Scientist: How does a small helical protein grip a surface that mixes oily side chains, charges and exposed backbone, when water competes for every polar group? The target is an ISAs1 family transposase from Escherichia coli, possibly just one domain of it.

The target sequence: MELKKLMEHISIIPDYRQAWKVEHKLSDILLLTICAVISGAEGWEDIEDLGETHLDFLRQYGDFENAIPVHDTIARVVSCISPAKFH

The starting 90-residue minibinder: PGPKDVLIFIIYYFIAAGDAEELLELLKTLGKGMKFSEKKFLKRLYKVIEEIAKKGEKDVIKEFLKALKKAGYTSKVFKKFYKKVKKLVN

In silico complex, binder last:
């Protein structure tokens, strides 16, 4: 399976923010977080460092023109995902 | 919830959709894109699966094992990983 298909699947997860002005889409934040966890992230703060390390890779599949979101944003966005994420 | 919960969610999502093989190919693609060795990649993946087992969600792990077996990975590192995951559901 190509990584584009992952982005398609995770893009259907509801984003409660639903604003044109959000700096990073939910799908991009999920991609970042998955890559960081695989790379050894233990906490949300580790995701910022791991995202910077793999920024060129992440930009191939997600919109990271505004670089990596701060860890508080990542944690808040993930925490706001619908309960459906655990079905 | 911690960052590992995101990967747990994605694993559940793909298994519930019947796409466990697609999940495996996705995770391999991510590991290659980040230039991880197979050994390091599987070591990190095992830590996530271990968390799933600690939560008592062994049925998810069993479906993942079926996909691993069907995918036919034969490397020594993979066989060691497979045995470790299998112990989590015994």
């Amino acid at each position: 399976m190509e990584l584009k298909k992952l982005m398609e699947h995770i893009s259907i997860i509801p984003d409660y923010r639903q604003a044109w002005k959000v700096e990073h889409k939910l799908s991009d934040i999920l991609l970042l977080t998955i890559c960081a966890v695989i790379s050894g992230a233990e906490g949300w703060e580790d995701i910022e460092d791991l995202g910077e390390t793999h920024l060129d890779f992440l930009r191939q599949y997600g919109d990271f023109e505004n670089a990596i979101p701060v860890h508080d944003t990542i944690a808040r966005v993930v925490s706001c995902i619908s309960p459906a994420k655990f079905h | 919830p911690g960052p590992k919960d995101v990967l747990i969610f994605i694993i559940y999502y793909f298994i519930a959709a019947g796409d466990a093989e697609e999940l495996l190919e996705l995770l391999k693609t991510l590991g290659k894109g980040m230039k991880f060795s197979e050994k390091k990649f599987l070591k990190r993946l095992y830590k996530v699966i271990e968390e799933i087992a600690k939560k008592g969600e062994k049925d998810v792990i069993k479906e993942f094992l079926k996909a691993l077996k069907k995918a036919g990975y034969t490397s020594k590192v993979f066989k060691k990983f497979y045995k470790k995951v299998k112990k989590l559901v015994n």

Colleague: We can compare replacements one at a time. Nothing here is measured; all structures and effects are computed predictions.

Scientist: In the first trial, does L30K, in the binder's second helix, enhance binding?

Colleague: No, it is predicted to reduce binding. L30 nestles among target L3, C35, I38 and F57, while the lysine variant has no reliable bound arrangement. Burying a charge among those nonpolar groups is probably costly.

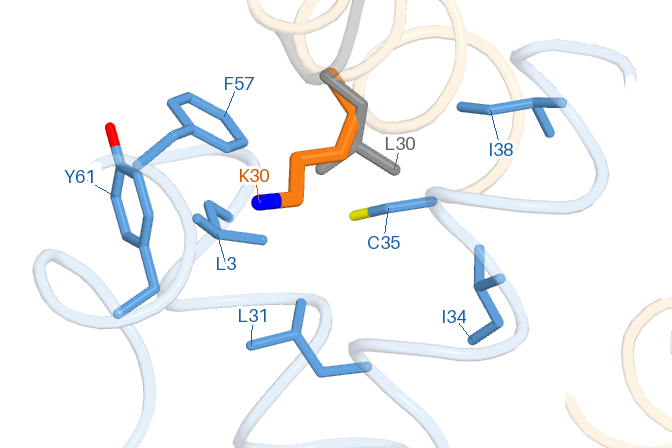
L30K, with the old side chain gray, the new one orange, and target residues including L3, C35, I38 and F57 blue. Throughout, dashed lines are the polar contacts of just the one model drawn; the text goes by what most predictions agree on, which may be fewer bonds.

Scientist: Is L7Y, in the first helix, an upgrade?

Colleague: No, a predicted downgrade. L7 rests against target V37, and with tyrosine the binder's placement becomes uncertain. The larger, polar-tipped ring may not fit there.

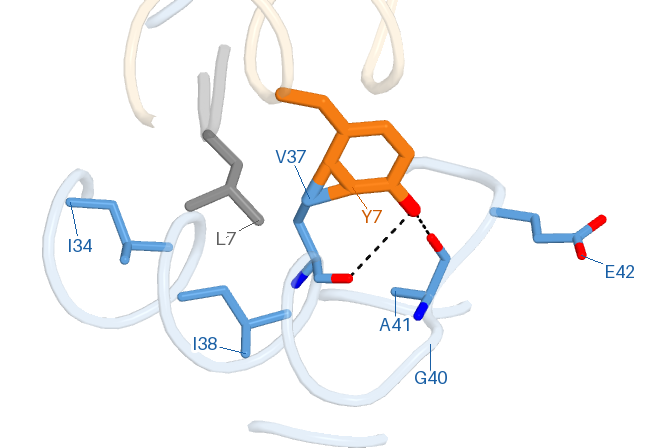
L7Y beside target I34, V37 and I38.

Scientist: How does M34H, in the second helix, alter recognition of the target?

Colleague: Modelled recognition worsens. M34 lies against target C35, I38, H54 and F57; histidine gives no convincing complex. A rigid polar ring presumably cannot imitate flexible, oily methionine.

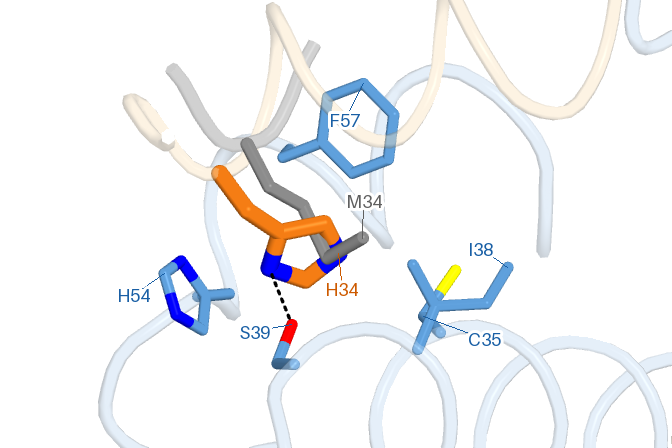
M34H near target C35, I38, H54 and F57.

Scientist: We are deciding what to keep, so should M34Q bind worse than the current lead, still the starting design?

Colleague: Yes, it is expected to bind worse, again without a dependable placement. Glutamine is flexible too, so polarity looks like the shared problem for both replacements beside target C35 and F57.

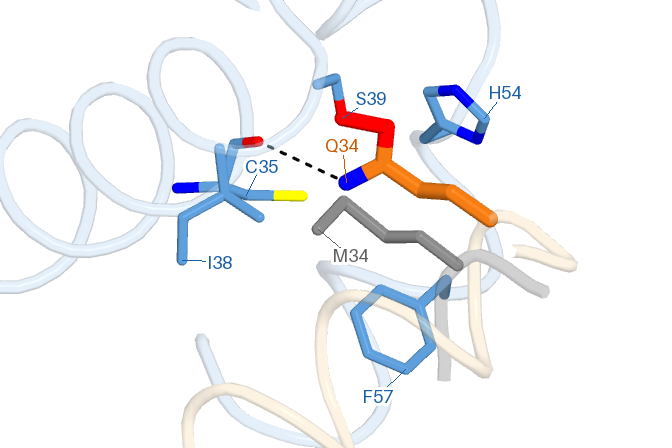
M34Q near target C35, I38, H54 and F57.

Scientist: Should L26Y, in the second helix, be avoided?

Colleague: No, it boosts predicted binding and gives us a new lead. Leucine touches target L3 and L6, whereas tyrosine spans E2, K5, L6 and H9. Its ring and hydroxyl may suit this partly polar stretch. Elsewhere, binder V6 gains target W44, binder L7 gains target I34, and binder Y13 shifts from target H9 to I13.

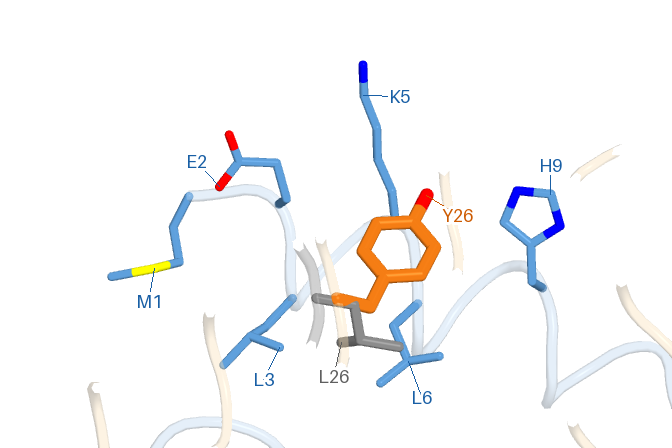
L26Y alongside target E2, L3, K5, L6 and H9.

Scientist: Does adding A17S, in the first helix, enhance binding?

Colleague: No, computed binding is essentially unaltered, and alanine stays. Neither residue makes lasting contact with the target, so the added hydroxyl probably has little to influence.

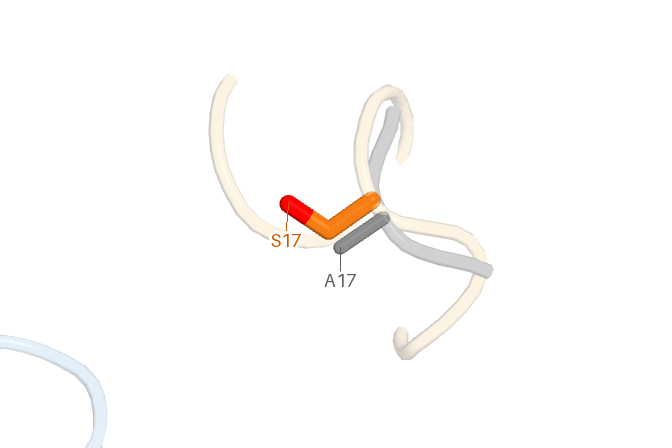
A17S, with no target residue close enough to draw.

Scientist: Is L27E, in the second helix, an upgrade?

Colleague: No, a large predicted downgrade. L27 only grazes target I34 and I38, yet the glutamate variant cannot be placed with confidence. Such light contact doesn't explain the size of the loss. A charge here might disturb the binder's own packing or sit badly beside the oily interface.

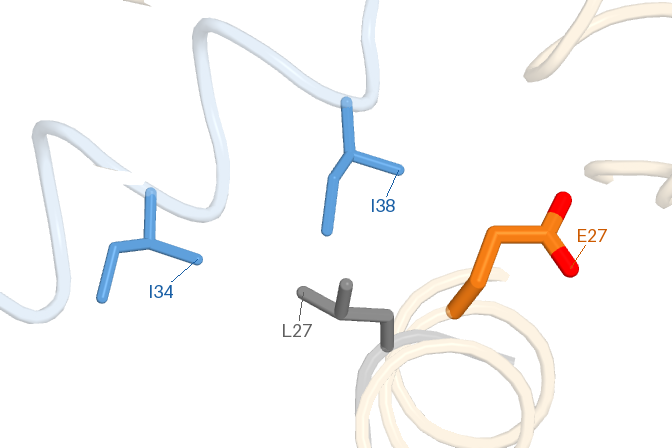
L27E near target I34 and I38.

Scientist: How does F36L, in the loop after the second helix, alter recognition?

Colleague: Predicted recognition improves, and the current lead now carries L26Y and F36L. Both side chains touch target I38 and S39. Binder L30 and M34 lose target I38, and binder P1 loses its backbone hydrogen bond to target W44. Leucine may fit more comfortably, but the contacts don't account for the gain.

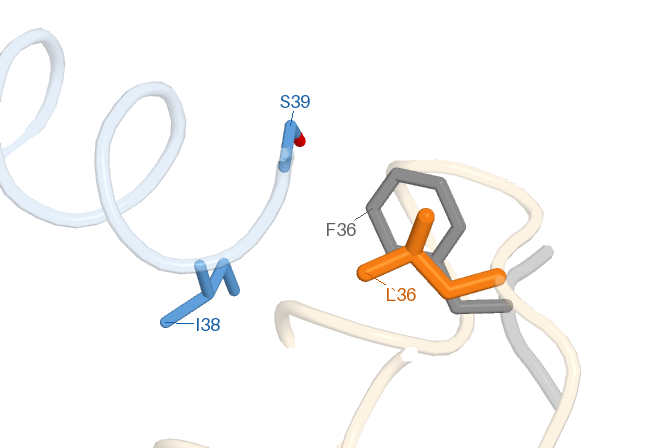
F36L beside target I38 and S39.

Scientist: For choosing what to keep, should R44N, in the third helix, bind worse than the current lead?

Colleague: No, it is predicted to bind about the same, so arginine stays. R44 lies over target I38, S39 and G40. Asparagine touches I38 and G40 and hydrogen-bonds to the backbone of I38 and S39. Binder K47 gains a salt bridge to target E42 and binder Y13 reaches target I12, but binder F9 loses target F86. These changes may cancel.

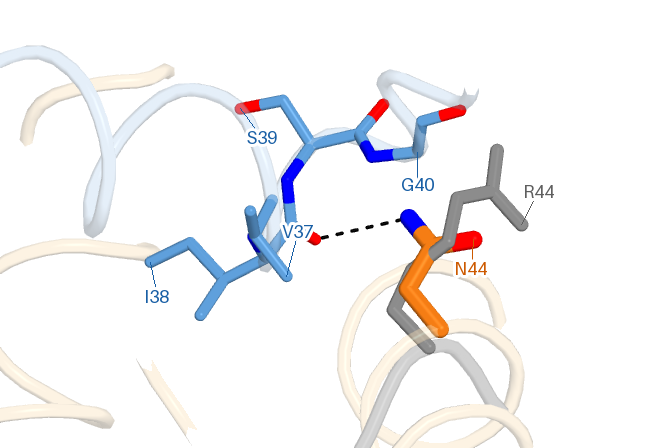
R44N beside target I38, S39 and G40.

Scientist: Should R44K be avoided?

Colleague: Not necessarily; it is neutral in the prediction and isn't kept. Lysine retains target I38 and G40 while losing S39. One long, positive side chain apparently substitutes for another.

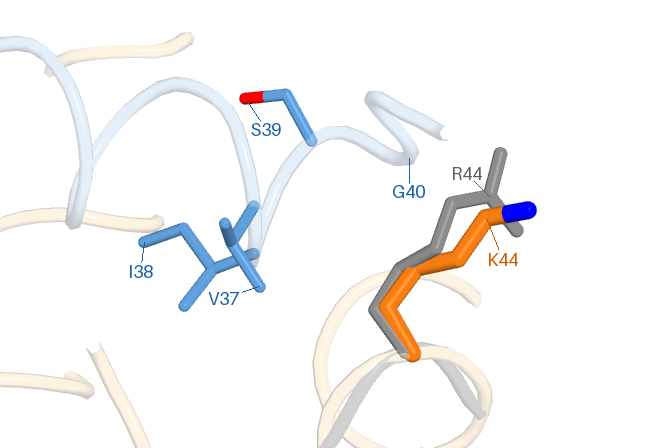
R44K beside target I38, S39 and G40.

Scientist: Does L30W enhance binding?

Colleague: No, it reduces modelled binding. Tryptophan keeps leucine's contacts with target L3, C35 and F57 and adds L31 and I34. Binder P1 regains its hydrogen bond to target W44 and binder M34 regains target I38, but binder L7 loses target V37. The bulky ring may distort the fit despite touching more residues.

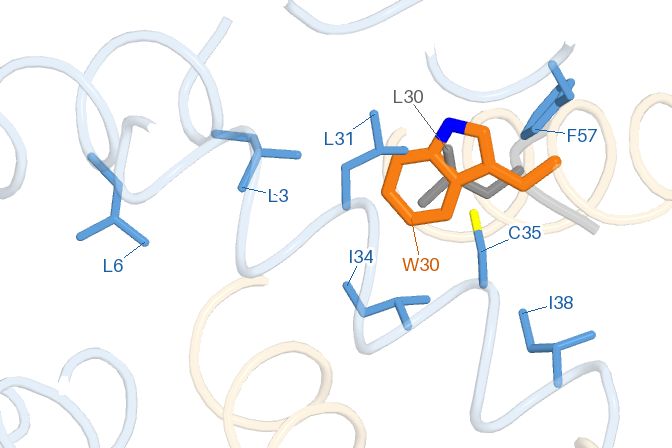
L30W among target L3, L31, I34, C35 and F57.

Scientist: Is P1W, at the binder's amino terminus, an upgrade?

Colleague: No, more of a predicted sidegrade, so proline remains. P1 merely brushes target W44. Tryptophan lies against target V78, S79, I81 and S82 and hydrogen-bonds to the V78 backbone, while binder F9 loses target F86. That loss, or the cost of ordering a chain end, could offset the additions.

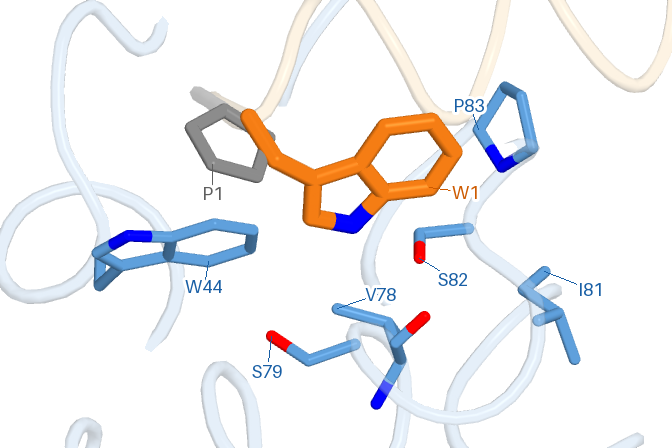
P1W near target W44, V78, S79, I81 and S82.

Scientist: How does F9W, in the first helix, alter recognition?

Colleague: Recognition is predicted to improve, and the replacement joins the current lead. Phenylalanine touches target I13, K85 and F86; tryptophan settles against I81, P83 and F86. Its broader ring plausibly covers this nonpolar patch better. Binder P1, I10 and Y12 also gain target S79, F86 and H87, respectively.

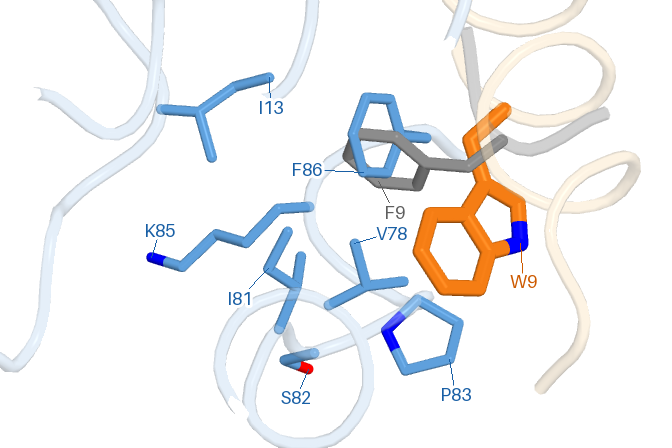
F9W among target I13, I81, P83, K85 and F86.

Scientist: Before we decide on keeping T29I, in the second helix, should it bind worse than the current lead?

Colleague: No, expected binding is about the same, and threonine stays. T29 touches target L3, and isoleucine adds E2. An oily group probably gains little against that charged residue.

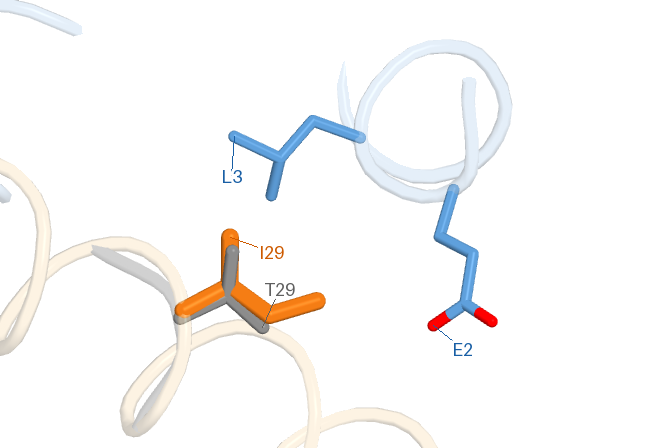
T29I beside target E2 and L3.

Scientist: With W9 now in the binder, should R44K be avoided?

Colleague: Not necessarily; this trial also predicts a neutral effect, leaving the current lead unchanged. Lysine again keeps arginine's contacts with target I38 and G40 and drops S39, seemingly offering nothing new.

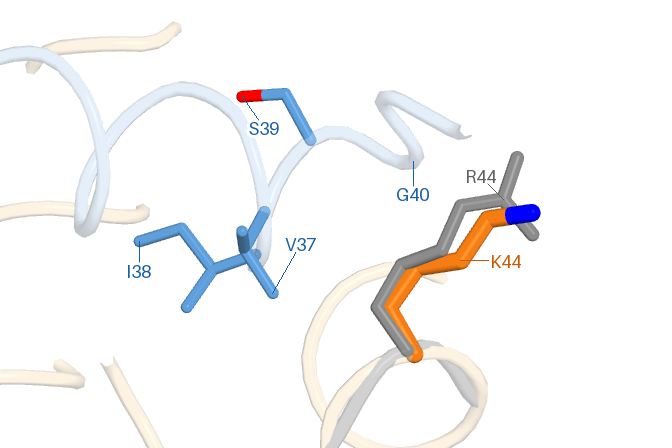
R44K near target V37, I38, S39 and G40.

Scientist: Does R44N enhance binding in this background?

Colleague: Yes, it enhances predicted binding and is kept. Where arginine simply rests on target I38, S39 and G40, the short amide again hydrogen-bonds to the I38 and S39 backbone, and binder K47 pairs with target E42. Binder T29 gains target M1, while binder Y12 loses target H87. The same replacement is neutral with F9, which lets go of target F86. W9 holds that contact, which may let the polar gains count.

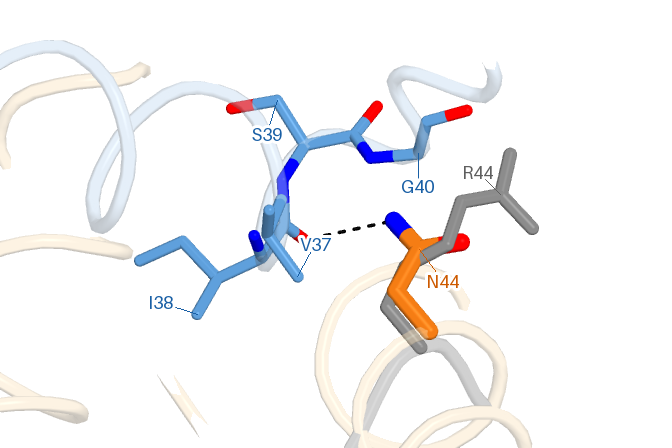
R44N near target V37, I38, S39 and G40.

Scientist: Which design ranks best overall?

Colleague: The one combining F9W, L26Y, F36L and R44N. It ranks far above the start, with a confidently predicted interface.

Its sequence: PGPKDVLIWIIYYFIAAGDAEELLEYLKTLGKGMKLSEKKFLKNLYKVIEEIAKKGEKDVIKEFLKALKKAGYTSKVFKKFYKKVKKLVN

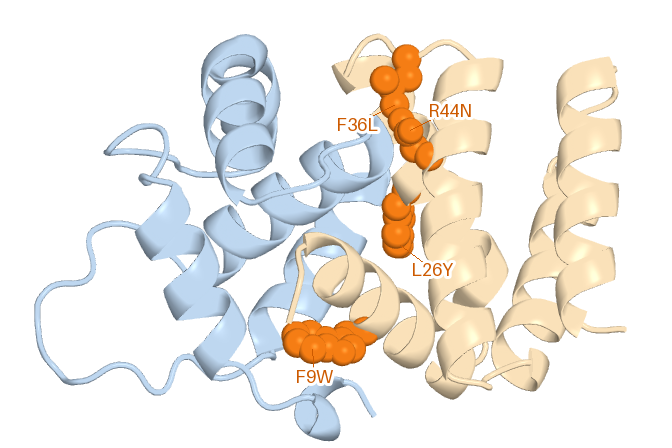
The whole final complex, with the target pale blue, the binder pale orange, and side chains that differ from the start as orange spheres.

Scientist: So what does this target want from a binder?

Colleague: The predictions favor a nonpolar centre of moderately sized side chains: binder L7 against target V37, L30 against target L3, C35 and F57, and M34 against target C35, H54 and F57. Leucine is also preferred at binder positions 27 and 36. Larger rings suit the flanks, with binder W9 on target I81, P83 and F86, and Y26 along target L3, K5 and L6.

Among polar contacts, they favor binder N44 reaching the backbone of target I38 and S39, at least alongside W9, with binder K4 and K47 pairing with target E42. The replacements tried at binder positions 1, 17 and 29 make little difference. The predictions argue against lysine at 30, glutamate at 27, polar residues at 34, and bulky rings at 7 or 30, even when the bulk adds contacts.